The exposed β-sheet face of human NEDD8, a ubiquitin-like protein, posed a mixed chemical problem: a shallow patch of nonpolar side chains, bordered by basic residues, open loop backbone and a flexible tail. A binder had to cover the patch while compensating any polar groups it stripped of water.

The target sequence was: MLIKVKTLTGKEIEIDIEPTDKVERIKERVEEKEGIPPQQQRLIYSGKQMNDEKTAADYKILGGSVLHLVLALRGG

The starting design, a helical minibinder of 78 residues, was: MSAFERLAARLNRRFERLVRKARRQAIRRGSRRSIAAHALVKAAHRNWQSIAEENRELLKSVEVLGEAYLEFIDELLQ

Here is the predicted structure of the unmutated complex.
Amino acid sequence: MLIKVKTLTGKEIEIDIEPTDKVERIKERVEEKEGIPPQQQRLIYSGKQMNDEKTAADYKILGGSVLHLVLALRGG
Amino acid sequence: MSAFERLAARLNRRFERLVRKARRQAIRRGSRRSIAAHALVKAAHRNWQSIAEENRELLKSVEVLGEAYLEFIDELLQ
């Protein structure tokens, strides 16, 4: 299913995922498109920050859903 | 004033403070990085406002996203 990931500046990317994909896999897809390491990504959907070990289905993500990407700079 | 308007006003004040901070850093430092940071913070504020306006009834979602944006901006500006 196709979903959108919207960046902090409003840029949207489209990624193809399955309901069984873990959030960590979704972050890998984002890395492929944007070059941002998964450990620097915060994905937010429906008022919740998503946990890497849960799946898209756990958050009820459907085709056409919009996820929000915020960067984490705490690695420094 | 509605709950949305109170929430939006509160978060907008925080965004505006960070926009001013980023602007001061850009003026003081004059570097490409500080100038780009100021532009980024302004864009983030406008993007959040657009999302919030489109989702006025989803107060928790609007708040969580705004707080995440503000947290990133705080880290960006130190």
């Amino acid at each position: 299913m196709l979903i959108k990931v919207k960046t902090l500046t409003g840029k949207e990317i489209e990624i193809d995922i399955e309901p069984t994909d873990k959030v960590e896999r979704i972050k890998e897809r984002v890395e492929e498109k944007e070059g941002i390491p998964p450990q620097q990504q915060r994905l937010i959907y429906s008022g919740k920050q998503m946990n890497d070990e849960k799946t898209a289905a756990d958050y009820k993500i459907l085709g056409g859903s919009v996820l929000h990407l915020v960067l984490a700079l705490r690695g420094g | 004033m509605s709950a949305f308007e109170r929430l939006a006003a509160r978060l907008n004040r925080r965004f505006e403070r960070l926009v001013r901070k980023a602007r001061r850093q850009a003026i003081r430092r004059g570097s490409r990085r500080s100038i780009a940071a100021h532009a980024l913070v302004k864009a983030a504020h406008r993007n959040w406002q657009s999302i919030a306006e489109e989702n006025r009834e989803l107060l928790k979602s609007v708040e969580v996203l705004g707080e995440a944006y503000l947290e990133f901006i705080d880290e960006l500006l130190q």

Nothing was tested at the bench; all structures and changes in binding were computed.

From the binder's second helix, Leu40, Ala43, Ala44 and Asn47 met the target's Thr7–Thr9 turn, and Ile51 met target His68. The third helix ran from target Gly47 past Val70 and Arg42 to Leu73 in the tail. Each design was made by mutating the parent, the best binder up to that point.

Design 1 introduced Q25R, V64T and I73M and left computed binding about level. On the third helix, Thr64 kept valine's contact with target Gly47 and added a hydrogen bond to its backbone, while binder positions 25 and 73 stayed clear of the target. Binder Ala43 and Ala44 lost touch with target Thr9 and Leu8, possibly offsetting the new bond. The parent was retained.

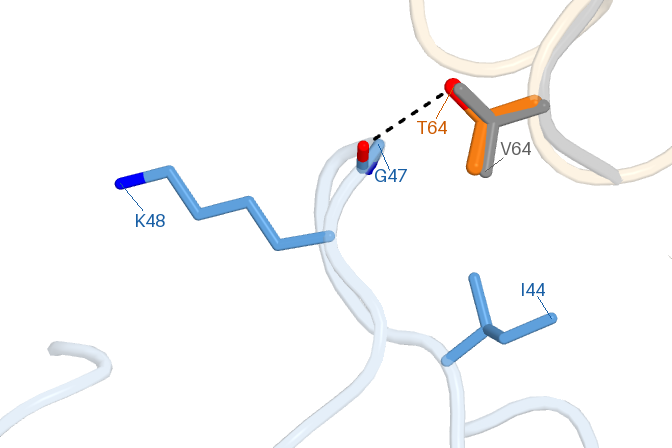
V64T beside target Ile44, Gly47 and Lys48, with the old side chain in gray, the new in orange and target residues in blue. These views use one predicted model apiece and draw its polar contacts as dashes; the discussion ignores those that don't recur across predictions.

A44Y, L65Q and E71D, in design 2, brought a large predicted loss. In the parent, Ala44 lay against target Leu8, Leu65 against target His68, and Glu71 formed a salt bridge with target Arg42. The mutant could not be placed reliably, so crowding by tyrosine, the polarity of glutamine and the shorter reach of aspartate remained conjectures.

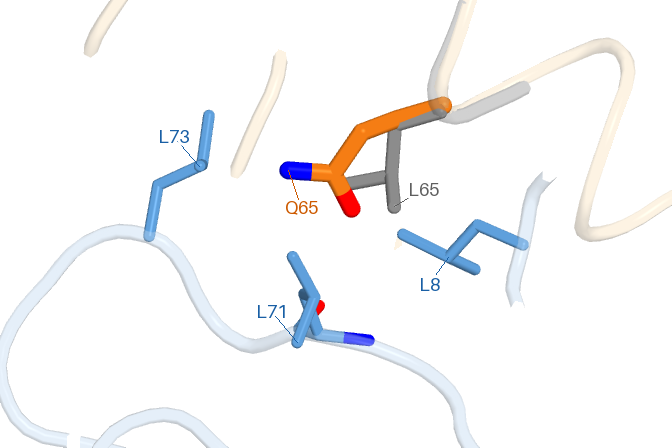
L65Q with target Leu8, Leu71 and Leu73, the parent overlaid on the new pose.

With A44V, I51F and F72V in design 3, predicted affinity decreased. Binder Val44 and Phe51 kept their predecessors' partners, but Val72 reached only target Val70 and Leu73, where phenylalanine had also spanned Leu8 and Leu71. Hydrogen bonds to the backbone of target Thr7 and Gly47 disappeared too. Removal of the broad ring was a plausible cause, though not an isolated one.

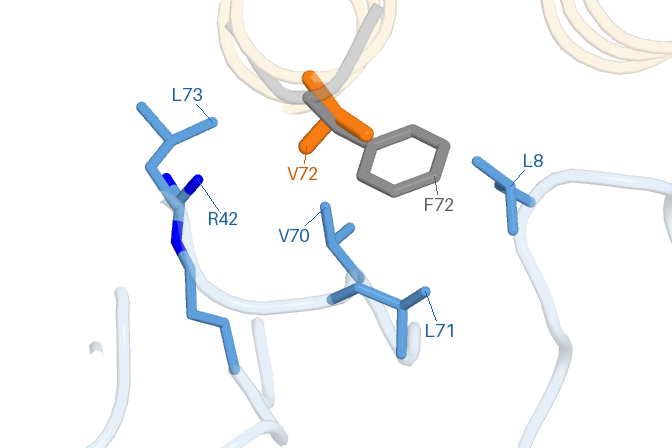
F72V among target Leu8, Arg42, Val70, Leu71 and Leu73.

Design 4 carried S61H, Y69I and E75L, all on the third helix, and predicted affinity was essentially unchanged. His61 preserved the hydrogen bond to target Gly47 and added one to target His68. Ile69 covered target Leu8 and Val70 as tyrosine had, and Leu75 lay along target Leu73 and Arg74. The replacements appeared to fill the old roles without improving on them, and none was kept.

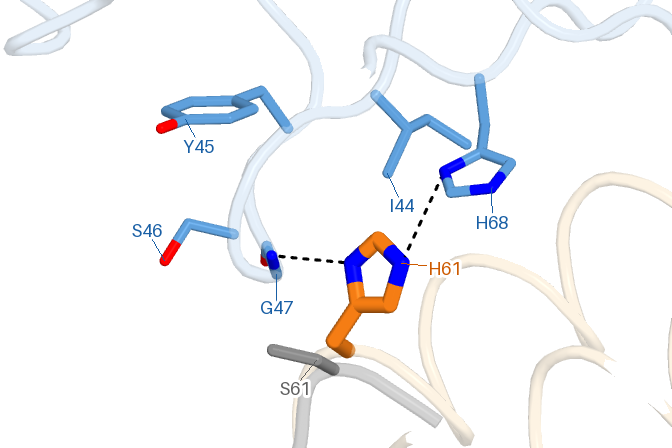
S61H near target Ile44, Gly47 and His68.

Computed binding fell sharply in design 5, which combined L40Q, N47L and L65W. The parent's Asn47 hydrogen-bonded to the backbone of target Thr7 and Leu8, which a leucine side chain cannot do. Gln40 also put a polar group where the binder had met target Leu8, and Trp65 added bulk where it had met His68. No dependable bound structure emerged to distinguish these explanations.

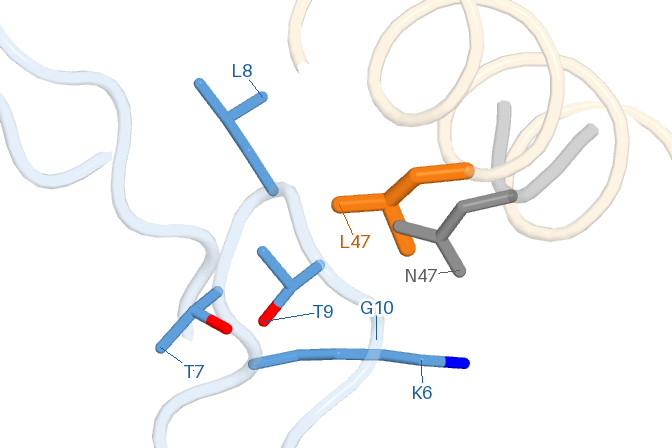
N47L at the target turn from Lys6 to Gly10.

Design 6, with R28K, S50E and I51F, gave a predicted gain and became the parent. On the second helix, Phe51 rested against target His68 as isoleucine had, perhaps offering the imidazole a broader, flatter partner. Binder Lys28 and Glu50 made no lasting target contact, while Glu75 gained a hydrogen bond to the backbone of target Leu73. Credit could not be assigned to I51F alone, which had also been part of the loss in design 3.

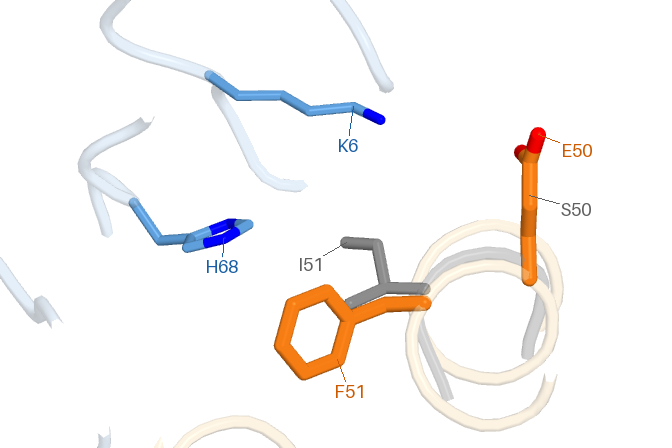
I51F and S50E with target Lys6 and His68.

V64N, Y69L and E75Q followed in design 7, and predicted affinity decreased greatly. The original residues had met target Gly47, the Leu8–Val70 surface and Leu73, respectively, so the mutations touched both ends and the middle of the third helix's binding face. Each position had tolerated a different replacement earlier, and the uncertain model of this complex did not explain the contrast.

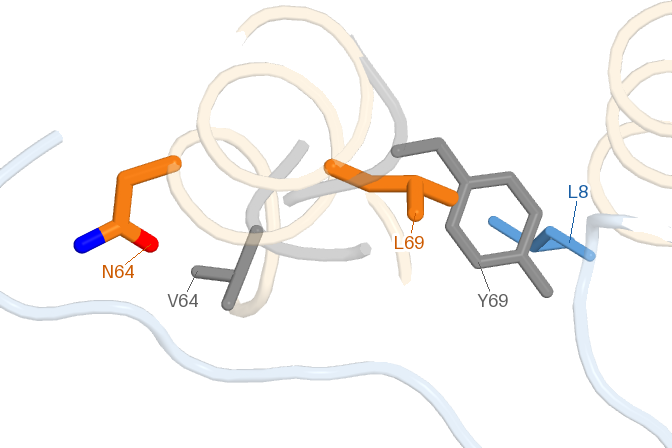
Y69L and V64N with target Leu8, the parent superimposed on the new pose.

In design 8, L65T, E71G and F72T produced a large predicted loss, with no trustworthy binding geometry. Small, polar threonines replaced the leucine beside target His68 and the ring between target Leu8 and Leu73, and glycine removed the charge paired with target Arg42. Both residue types also favor helices less, so the third helix may have lost stability as well as contact surface.

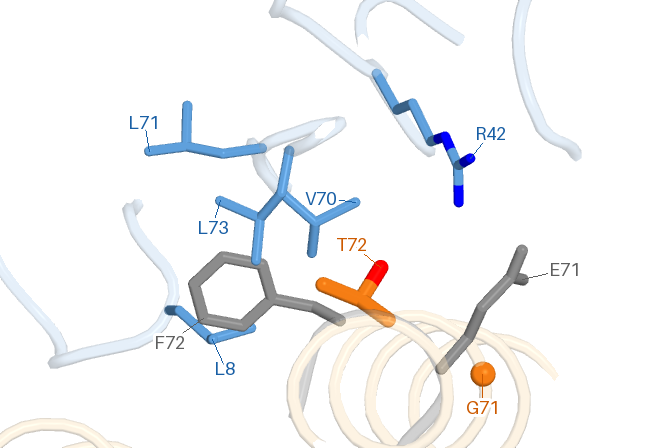
F72T and E71G with target Leu8, Arg42, Val70, Leu71 and Leu73.

Design 9 combined L18H, E57G and S61A, and computed binding went down. Of these binder positions, only 61 had steadily engaged the target, through a hydrogen bond to the Gly47 backbone. Alanine, lacking the hydroxyl, only grazed that residue. This was the most direct explanation, although a flexible glycine in the binder's loop could have contributed.

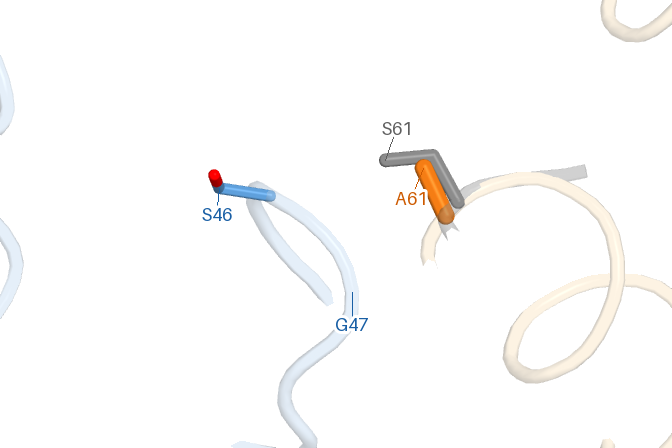
S61A next to target Ser46 and Gly47.

L18H, A44V and V64T increased predicted affinity in design 10, and all were carried forward. Val44 presented a larger nonpolar group than alanine to target Leu8. Thr64, close to valine in shape, again added a hydrogen bond to target Gly47, whose lack of a side chain leaves its backbone accessible. Binder His18 remained outside the interface, and Phe72 lost contact with target Val70. Each mutation had appeared in an earlier design that brought no gain, suggesting that the accompanying residues mattered.

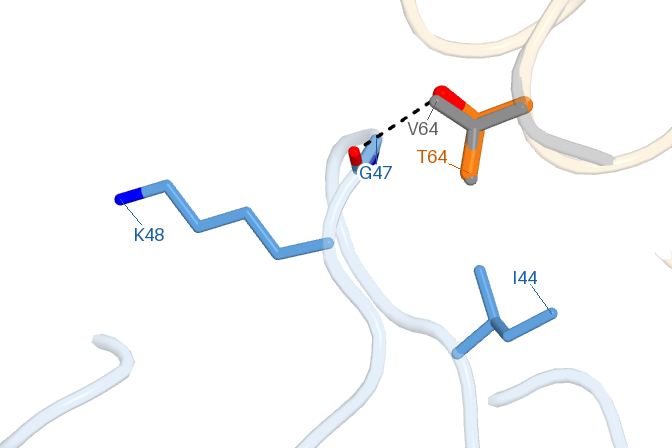
V64T with target Ile44, Gly47 and Lys48.

Design 11 added H18F, K28L and L58D for a slight predicted gain, and it became the parent. Binder positions 18 and 28 lay on the first helix and 58 in the loop before the third. None made steady contact with NEDD8 before or after mutation, so the interface did not account for the gain; an effect on the binder's own fold was possible.

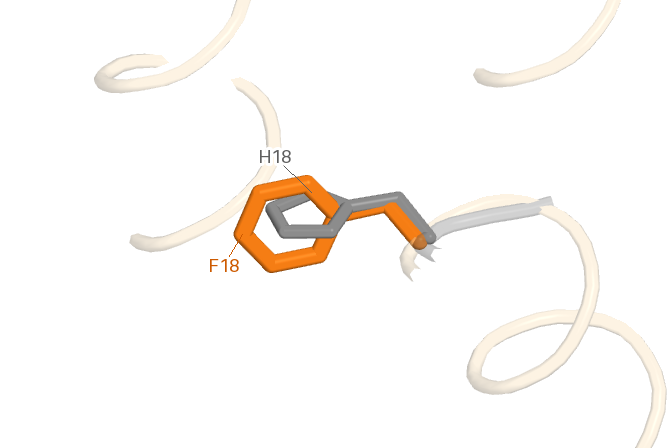
H18F on the binder, with no target residue near enough to be drawn.

N47Q, F51Q and E71Q lowered computed binding in design 12. Gln47 still touched target Leu8 but lost the backbone hydrogen bonds, suggesting that the amide had to sit at asparagine's shorter reach. Gln51 stayed against target His68 without an aromatic ring, and neutral Gln71 touched target Arg42 without a salt bridge. New salt bridges from binder Glu54 and Glu75 to target Lys6 and Arg42, respectively, evidently did not compensate.

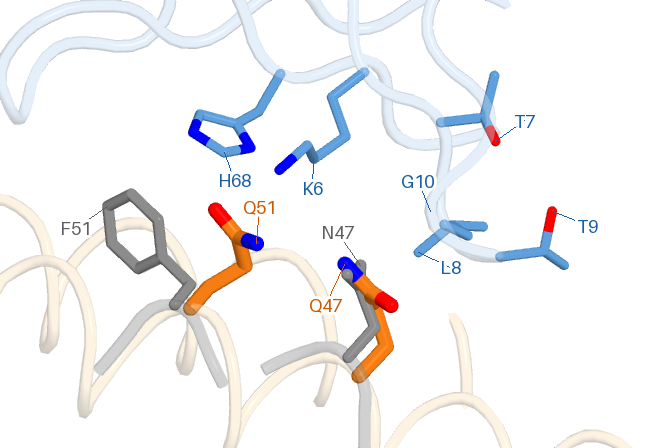
N47Q and F51Q with target Lys6 to Gly10 and His68.

For design 13, bearing L65Y, A68Q and L76A, the predicted loss was large. The parent's small Ala68 sat against target Val70 and its Leu65 against target His68, where bulkier, more polar residues may not have fitted. Ala76 shortened the side chain that had covered target Leu73. The binder's placement was too uncertain to confirm any of these effects.

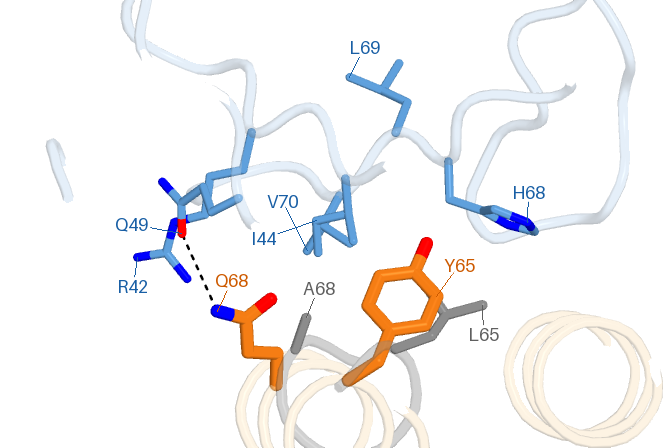
L65Y and A68Q near target Arg42, Ile44, His68 and Val70.

Predicted affinity decreased with A8L, A37I and S61A in design 14. Binder positions 8 and 37 had no stable target partner, while Ala61 again gave up the hydrogen bond to target Gly47. Binder Asn47 also lost its bond to target Thr7 and its packing against Leu8. A repeated loss with different companion mutations strengthened the case for a hydrogen-bonding side chain at 61.

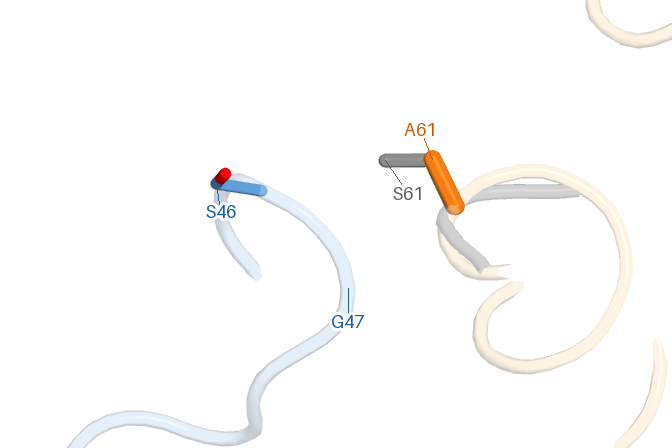
S61A beside target Ser46 and Gly47.

Design 15 contained L65S, F72I and E75I, and computed binding dropped steeply. Serine removed most of the side chain that had met target His68. Isoleucines replaced the ring spanning target Leu8, Leu71 and Leu73 and the glutamate bonded to the target's Leu73 backbone. Thinner nonpolar coverage was a reasonable inference, but the complex was not modelled with confidence.

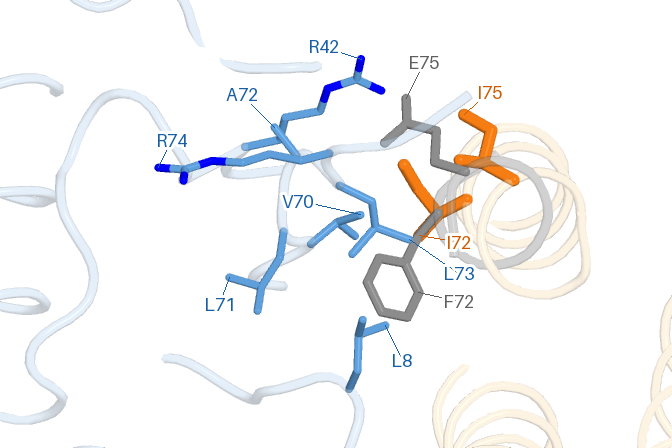
F72I and E75I with target Leu8, Arg42 and Val70 to Arg74.

Design 11 was the best overall, with a confidently modelled interface and predicted binding far above that of the start. It carried L18F, R28L, A44V, S50E, I51F, L58D and V64T.

Its sequence was: MSAFERLAARLNRRFERFVRKARRQAILRGSRRSIAAHALVKAVHRNWQEFAEENREDLKSVETLGEAYLEFIDELLQ

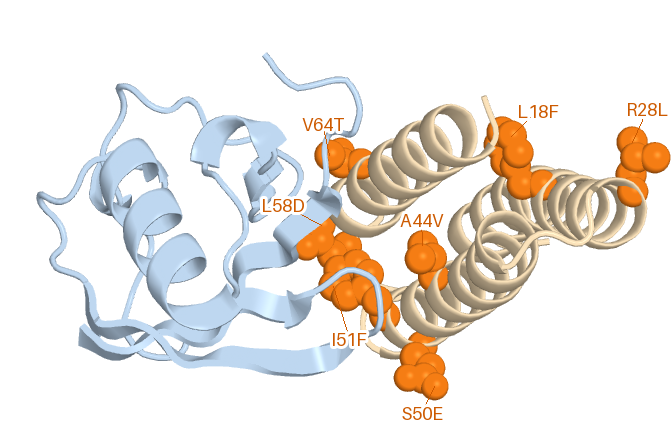
The final complex, with NEDD8 in pale blue, the binder in pale orange and side chains that differ from the start as orange spheres.

The predictions favored a nonpolar center with well-placed polar groups at its edges. In the center, they favored binder Leu65 against target His68, a small Ala68 against target Val70, and a broad Phe72 linking target Leu8 to the tail, supported by binder Tyr69 and Leu76. Binder Val44 and Phe51 accompanied gains, at target Leu8 and His68. At the edges, the preferred binder residues were Asn47 for the backbone of target Thr7 and Leu8, hydrogen-bonding Ser61 and Thr64 for target Gly47, and Glu71 for target Arg42.

The predictions argued against shrinking binder Phe72, exchanging Leu65 for polar or bulky aromatic residues, replacing Asn47, cutting Ser61 back to alanine, and shortening or neutralizing Glu71. Because mutations always came in groups, these preferences rested on recurring patterns rather than isolated effects.